# Nanobody substitutions against a Lacal_2735 family protein

The starting design was a 126-residue nanobody (VHH) that sat against the helices of a Lacal_2735 family protein from Flavobacteriaceae, using all three CDRs and part of its framework.

Target sequence: MENDELKNIRSWFGSLPEKRKFEIHQAARLTYNSCAIEGNSLSENETFNLIVSELYKREVGKSNKNEKSR

Starting design: QVQLVESGGGLVQPGGSLRLSCAASGFNSSDYDSPSMGWFRQAPGQGLEAVAAINVQSGSTYYADSVKGRFTISRDNSKNTLYLQMNSLRAEDTAVYYCAAIVVLSDPSSLLSHYWGQGTLVTVSS

The two are predicted to dock like this:
Amino acid sequence: MENDELKNIRSWFGSLPEKRKFEIHQAARLTYNSCAIEGNSLSENETFNLIVSELYKREVGKSNKNEKSR
Amino acid sequence: QVQLVESGGGLVQPGGSLRLSCAASGFNSSDYDSPSMGWFRQAPGQGLEAVAAINVQSGSTYYADSVKGRFTISRDNSKNTLYLQMNSLRAEDTAVYYCAAIVVLSDPSSLLSHYWGQGTLVTVSS
């Protein structure tokens, strides 16, 4: 069941303008470097996916017919 | 495993041109849903800047304002190779240029995977 949510997030991310995708790419690198200095153990890819998931929740919460919360 | 290898960097005079290449290996047919590649750069003592990007499926592009009209991103459909044609180069274009990709399903437990190359140095100097 979590696979359906992952599929929706990937489809949504794929629909973003290229500018937005690459801004998120950059943000993930900056966040990863900042968190690694503080001793956070998330990988850069894990950080990227966390940011994507968070943005999806905000954007889909505005327009998704099947919204459960928010 | 996906690897990105940049080439084509070097020393060039202002007003000159270079073409950067990014060879992508380890892509397979499952990567069709991960359509975006692009270039970042980092000048000495500066942060990363997104330079140009392309959706490999649709062909939609993005360019930073600082490079519009001078740089062109493109991809060779038959070679898994991304290009950045850089014309009318200026001293402020001096940077390490990184190829980057966002791909789907290199890890089935992840939403997306992203990859970076090792960088290629471009120096624009008289």

Numbering is sequential along each chain and follows no antibody scheme. Binder Ser36 (CDR1) and Asn55 and Tyr62 (CDR2) gathered around target Glu18. Framework residues Phe40, Leu48 and Trp116 covered target Phe22, His25, Gln26 and Arg29, while CDR3 set Ile102 and Leu112 against target Phe13 and Phe48. All structures and outcomes here were computed, and none came from an assay. Each variant was made from the best design at that point, called the incumbent.

1. G38T, N55S and Y62F changed CDR1 and CDR2. Binder Gly38 had grazed target Phe22, Asn55 had hydrogen-bonded to target Glu18, and Tyr62 had rested on target Glu18 and Lys19. Binding was expected to decrease relative to the incumbent. The variant could not be placed reliably on the target, and the loss could not be assigned to one substitution.

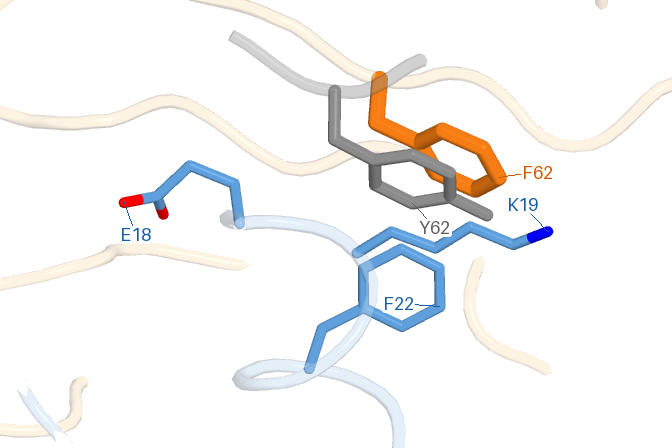
Y62F beside target Glu18, Lys19 and Phe22, with the old side chain in gray, the new one in orange and target residues in blue. Here and below, any dashes link polar atoms that lie close in one sampled model; a bond that most other predictions lack is treated as absent in the text.

2. Y62Q alone replaced the CDR2 ring lying against target Glu18 and Lys19. Predicted binding went down, and the incumbent stayed. The new pose was uncertain, but a flexible glutamine probably covered the carbon chains of these charged residues less well than a flat ring.

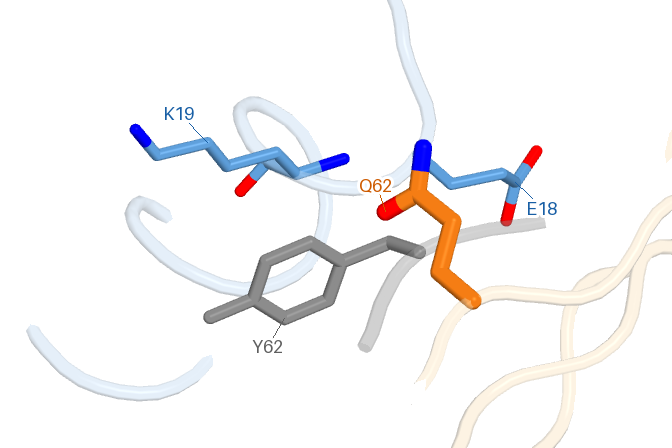
Y62Q with target Glu18 and Lys19.

3. G38T and A100S enlarged two small binder residues. Both had brushed target Phe22, and Ala100 had also brushed target His25. Modelled with the target, the variant was seemingly a weaker binder. No dependable pose emerged; there may have been little room for larger, polar groups beside these rings.

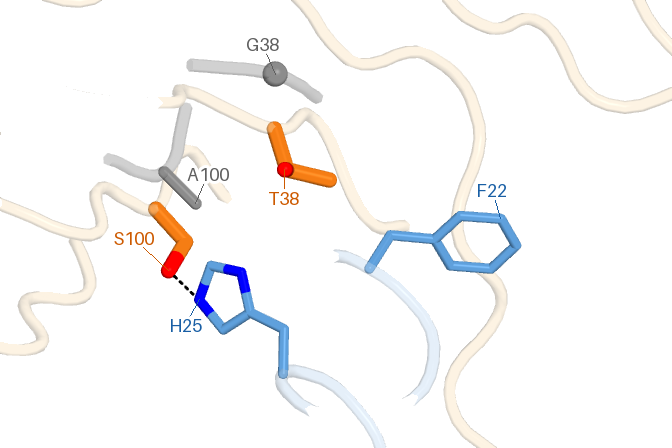
A100S and G38T with target Phe22 and His25.

4. A53K and Y62W altered CDR2, where Ala53 had lain against target Phe22 and Tyr62 against target Glu18 and Lys19. Placed in the incumbent, the pair shifted predicted binding unfavorably. The new contacts were unresolved. A long, charged lysine plausibly fitted poorly against the target's phenyl ring, although the bulkier tryptophan could also have contributed.

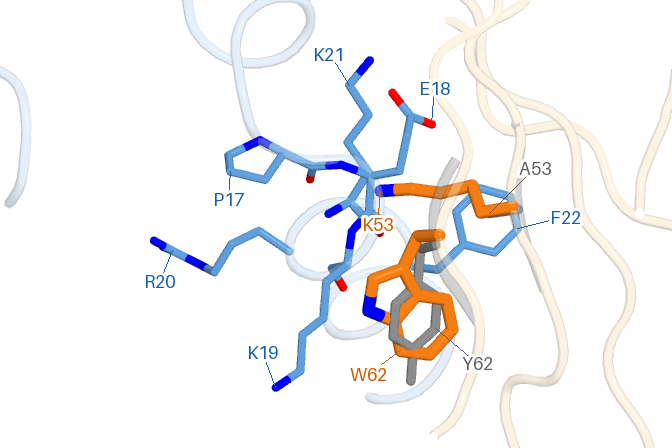
A53K and Y62W, laid onto the earlier design's pose, with target Pro17 through Phe22.

5. S36E and I54K added two charges to the binder. Ser36 had hydrogen-bonded to target Glu18 and Lys21, while Ile54 had only skimmed target Glu18. Modelled binding was impaired, and the pose was unreliable. One possible reason was that glutamate replaced a hydrogen-bond donor with a negative charge next to the acidic target Glu18.

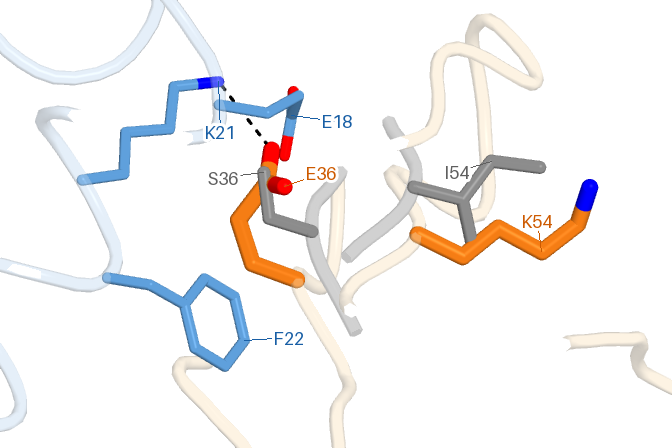
S36E and I54K with target Glu18, Lys21 and Phe22.

6. Y62E, L111F and S113T came together. Binder Tyr62 had covered target Glu18 and Lys19, Leu111 had met target Leu6, Ile9 and Asn49, and Ser113 had grazed target Asn45. The complex was predicted to form less readily, leaving the starting design as the incumbent. There was no trustworthy pose, but trading a ring for an acid near target Glu18 was a plausible cost.

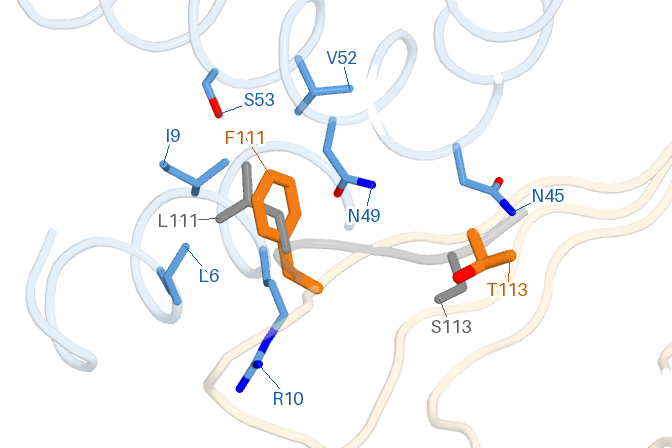
L111F and S113T with target residues including Leu6, Ile9, Asn45 and Asn49.

7. L105P and H114N changed CDR3. Leu105 had lightly touched target Arg10. Binder His114 had sat among target His25, Glu44, Asn45 and Phe48, hydrogen-bonding to His25 and, through backbone, to Asn45. Binding was expected to increase greatly, and this variant became the incumbent. Asn114 hydrogen-bonded to target His25 and Asn45 and stayed against Phe48. Binder Pro105 had no lasting contact, but Pro108 gained a backbone hydrogen bond to target Arg10. The compact amide may have fitted its polar neighbors better, and proline may have stiffened the loop; their effects were not separated.

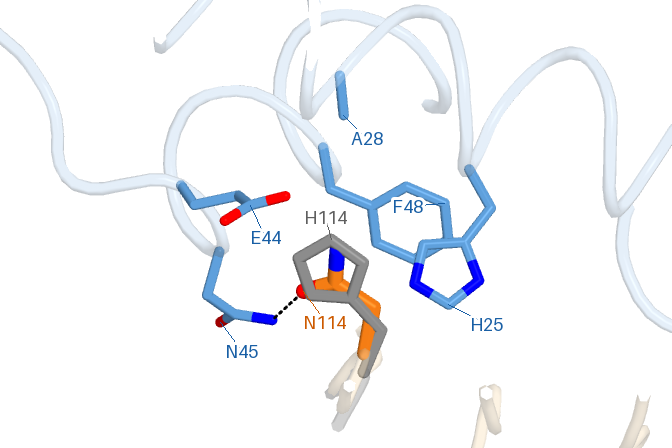
H114N with target His25, Ala28, Glu44, Asn45 and Phe48.

8. S60R lengthened a CDR2 residue that had just reached target Glu18. Predicted binding stayed put, and the substitution was not kept. Arginine also made only glancing contact and formed no salt bridge, which probably explained why its charge added nothing.

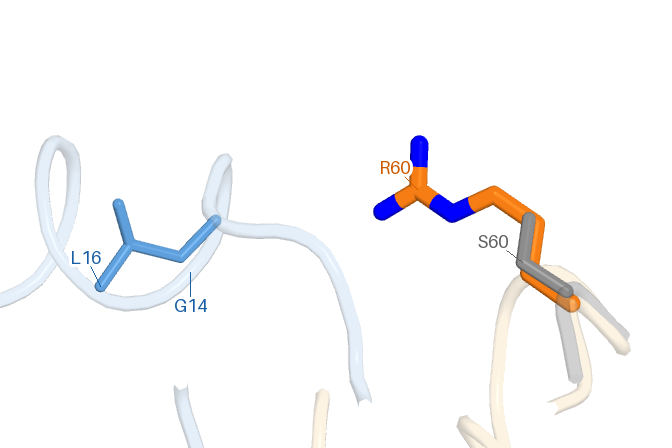
S60R with target Gly14 and Leu16.

9. I54K, V104I and S113K replaced binder residues in light contact with target Glu18, Arg10 and Asn45, respectively. In the model the variant was seemingly a stronger binder, and it became the incumbent. Ile104 now pressed against target Arg10, while both lysines remained peripheral. Binder Leu48 gained packing against target Gln26, though the hydrogen bonds from Asn55 to target Glu18 and from Pro108 to target Arg10 were lost. Isoleucine's extra carbon may have helped, as may added positive charge near target acids, but no substitution was tested alone.

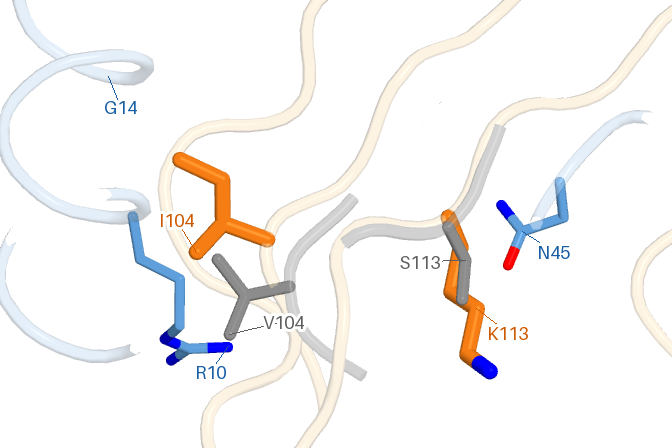
V104I and S113K with target Arg10, Gly14 and Asn45.

10. S109E changed a CDR3 serine that had skimmed target Asn3 and Leu6. It left predicted binding where it was and was not retained. Glu109 lay against target Asn3 and hydrogen-bonded to it, but a bond so near the chain's end was perhaps too exposed or mobile to matter.

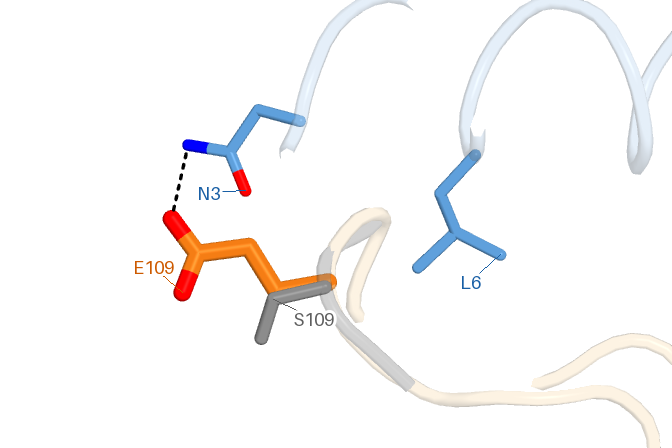
S109E with target Asn3 and Leu6.

11. Y62F, S109T and L111V were combined. Binder Tyr62 had rested on target Glu18 and Lys19, Ser109 had brushed target Asn3 and Leu6, and Leu111 had met target Leu6 and Asn49. Computed binding was essentially unchanged, so the incumbent stayed. Phe62 kept the ring's contacts, suggesting that the hydroxyl was dispensable. Thr109 only grazed target Leu6, Val111 kept target Asn49 but lost Leu6, and binder Asn55 regained its hydrogen bond to target Glu18.

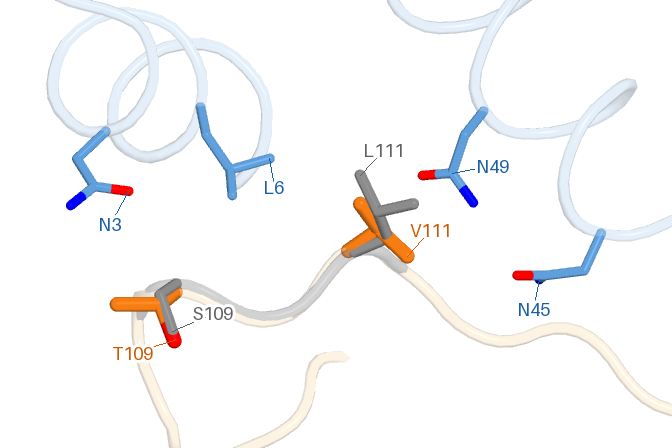
L111V and S109T with target Asn3, Leu6, Asn45 and Asn49.

12. I102L, I104E and S106T altered CDR3. Ile102 had nestled among target Phe13, Lys21, Phe22, His25 and Phe48; binder Ile104 had leaned on target Arg10, which Ser106 had only brushed. The complex was predicted to form less readily, and the variant was dropped. Leu102 kept the same partners, Glu104 scarcely reached target Arg10 and Gly14, and Thr106 had no persistent contact. Lost packing at position 104, with no salt bridge in return, was a likely cause, though leucine's different shape could also have mattered.

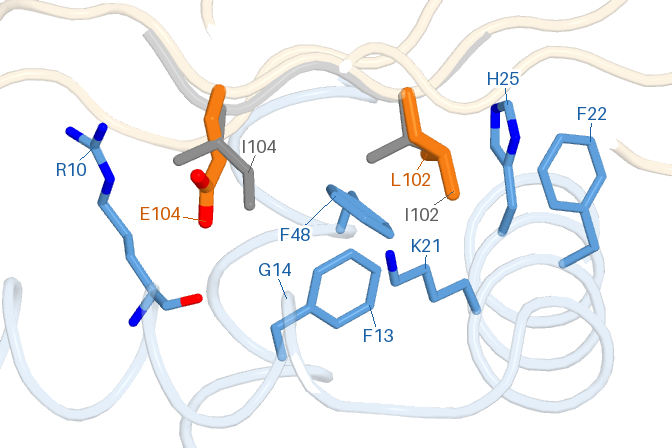
I102L and I104E with target residues including Arg10, Phe13, Phe22, His25 and Phe48.

13. S60R and L111W replaced a binder serine at the edge of target Glu18 and a leucine against target Leu6 and Asn49. Binding was expected to stay level with the incumbent, which was retained. Arg60 remained marginal, and Trp111 added target Ile9 to the leucine's partners. Together with the valine result, this suggested that position 111 tolerated a range of hydrophobic sizes.

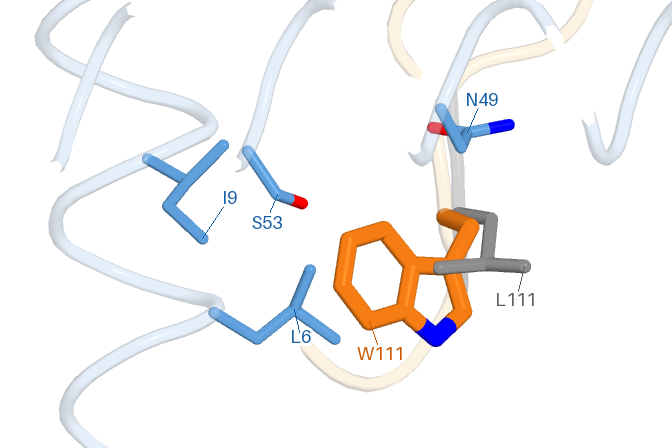
L111W with target Leu6, Ile9, Asn49 and Ser53.

14. P35L replaced a CDR1 proline that had made no sustained contact with the target. Predicted binding went up, and the variant became the incumbent. Leu35 made no sustained contact either. Elsewhere, binder Asp33 gained a salt bridge with target Arg10, Ser36 settled against target Phe22, and Tyr115 gained a backbone hydrogen bond to target His25. The effect seemed indirect: removing proline's backbone constraint may have let CDR1 sit more favorably.

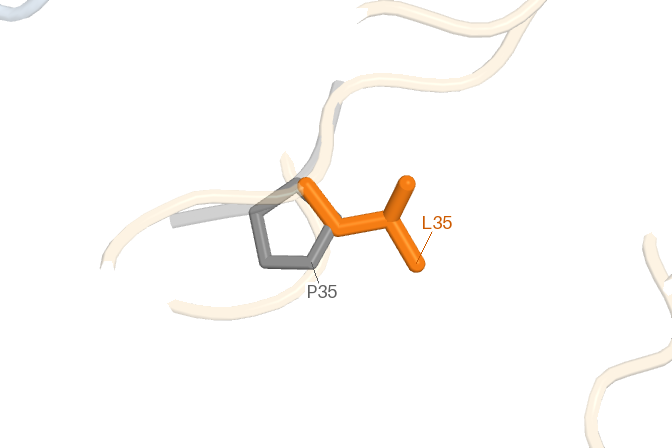
P35L, with no target residue near enough to be drawn.

15. S110T added a methyl group to a CDR3 residue whose backbone had hydrogen-bonded to target Arg10. The modelled variant was seemingly no different as a binder and was not kept. Thr110 preserved the bond, presumably because it did not depend on the side chain.

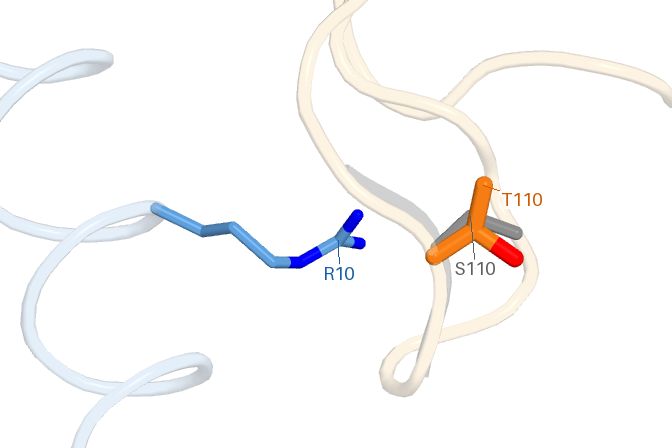
S110T with target Arg10.

16. S110G removed the side chain of the same binder serine, which had held target Arg10 through its backbone. It left predicted binding where it was, and the incumbent stayed. Gly110 kept the bond, and binder Ala101 gained a backbone hydrogen bond to target His25 without evident benefit. The side chain at position 110 again appeared unimportant.

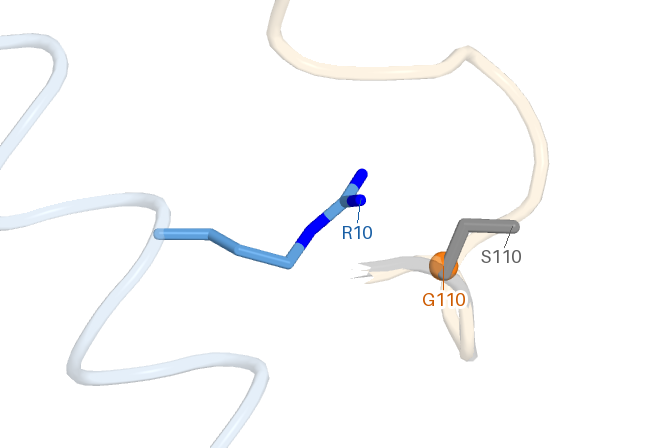
S110G with target Arg10.

The best design overall was variant 14, carrying P35L, I54K, V104I, L105P, S113K and H114N. It was predicted to bind far better than the starting design, and its interface was modelled with confidence.

Final design: QVQLVESGGGLVQPGGSLRLSCAASGFNSSDYDSLSMGWFRQAPGQGLEAVAAKNVQSGSTYYADSVKGRFTISRDNSKNTLYLQMNSLRAEDTAVYYCAAIVIPSDPSSLLKNYWGQGTLVTVSS

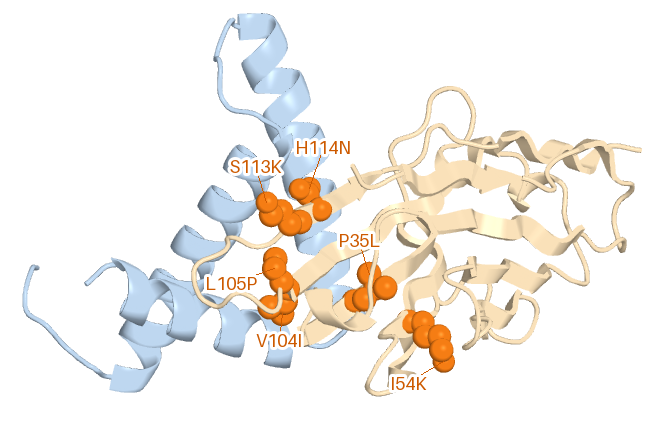
The final complex, with the target in pale blue, the binder in pale orange and side chains that differ from the start as orange spheres.

The predictions favored a hydrophobic center, with binder Phe40, Ala53, Ile102, Leu112 and Trp116 covering target Phe13, Phe22, His25 and Phe48, although positions 40, 112 and 116 were never varied. Around it they favored an aromatic ring at binder position 62 over target Glu18 and Lys19, a small hydrogen-bond donor at 36, and asparagine at 114 for target Asn45, introduced together with proline at 105. Target Arg10 was best held by binder Asp33, Ile104 and the CDR3 backbone, and leucine was preferred to proline at binder position 35.

The substitutions tried at binder positions 60, 109 and 110, and valine or tryptophan at 111, offered no predicted gain. The predictions argued against losing the ring at 62. Less certainly, because these substitutions came in combinations, they also disfavored acids at 36 and 104 and larger polar residues at 38, 53 and 100, beside target Phe22.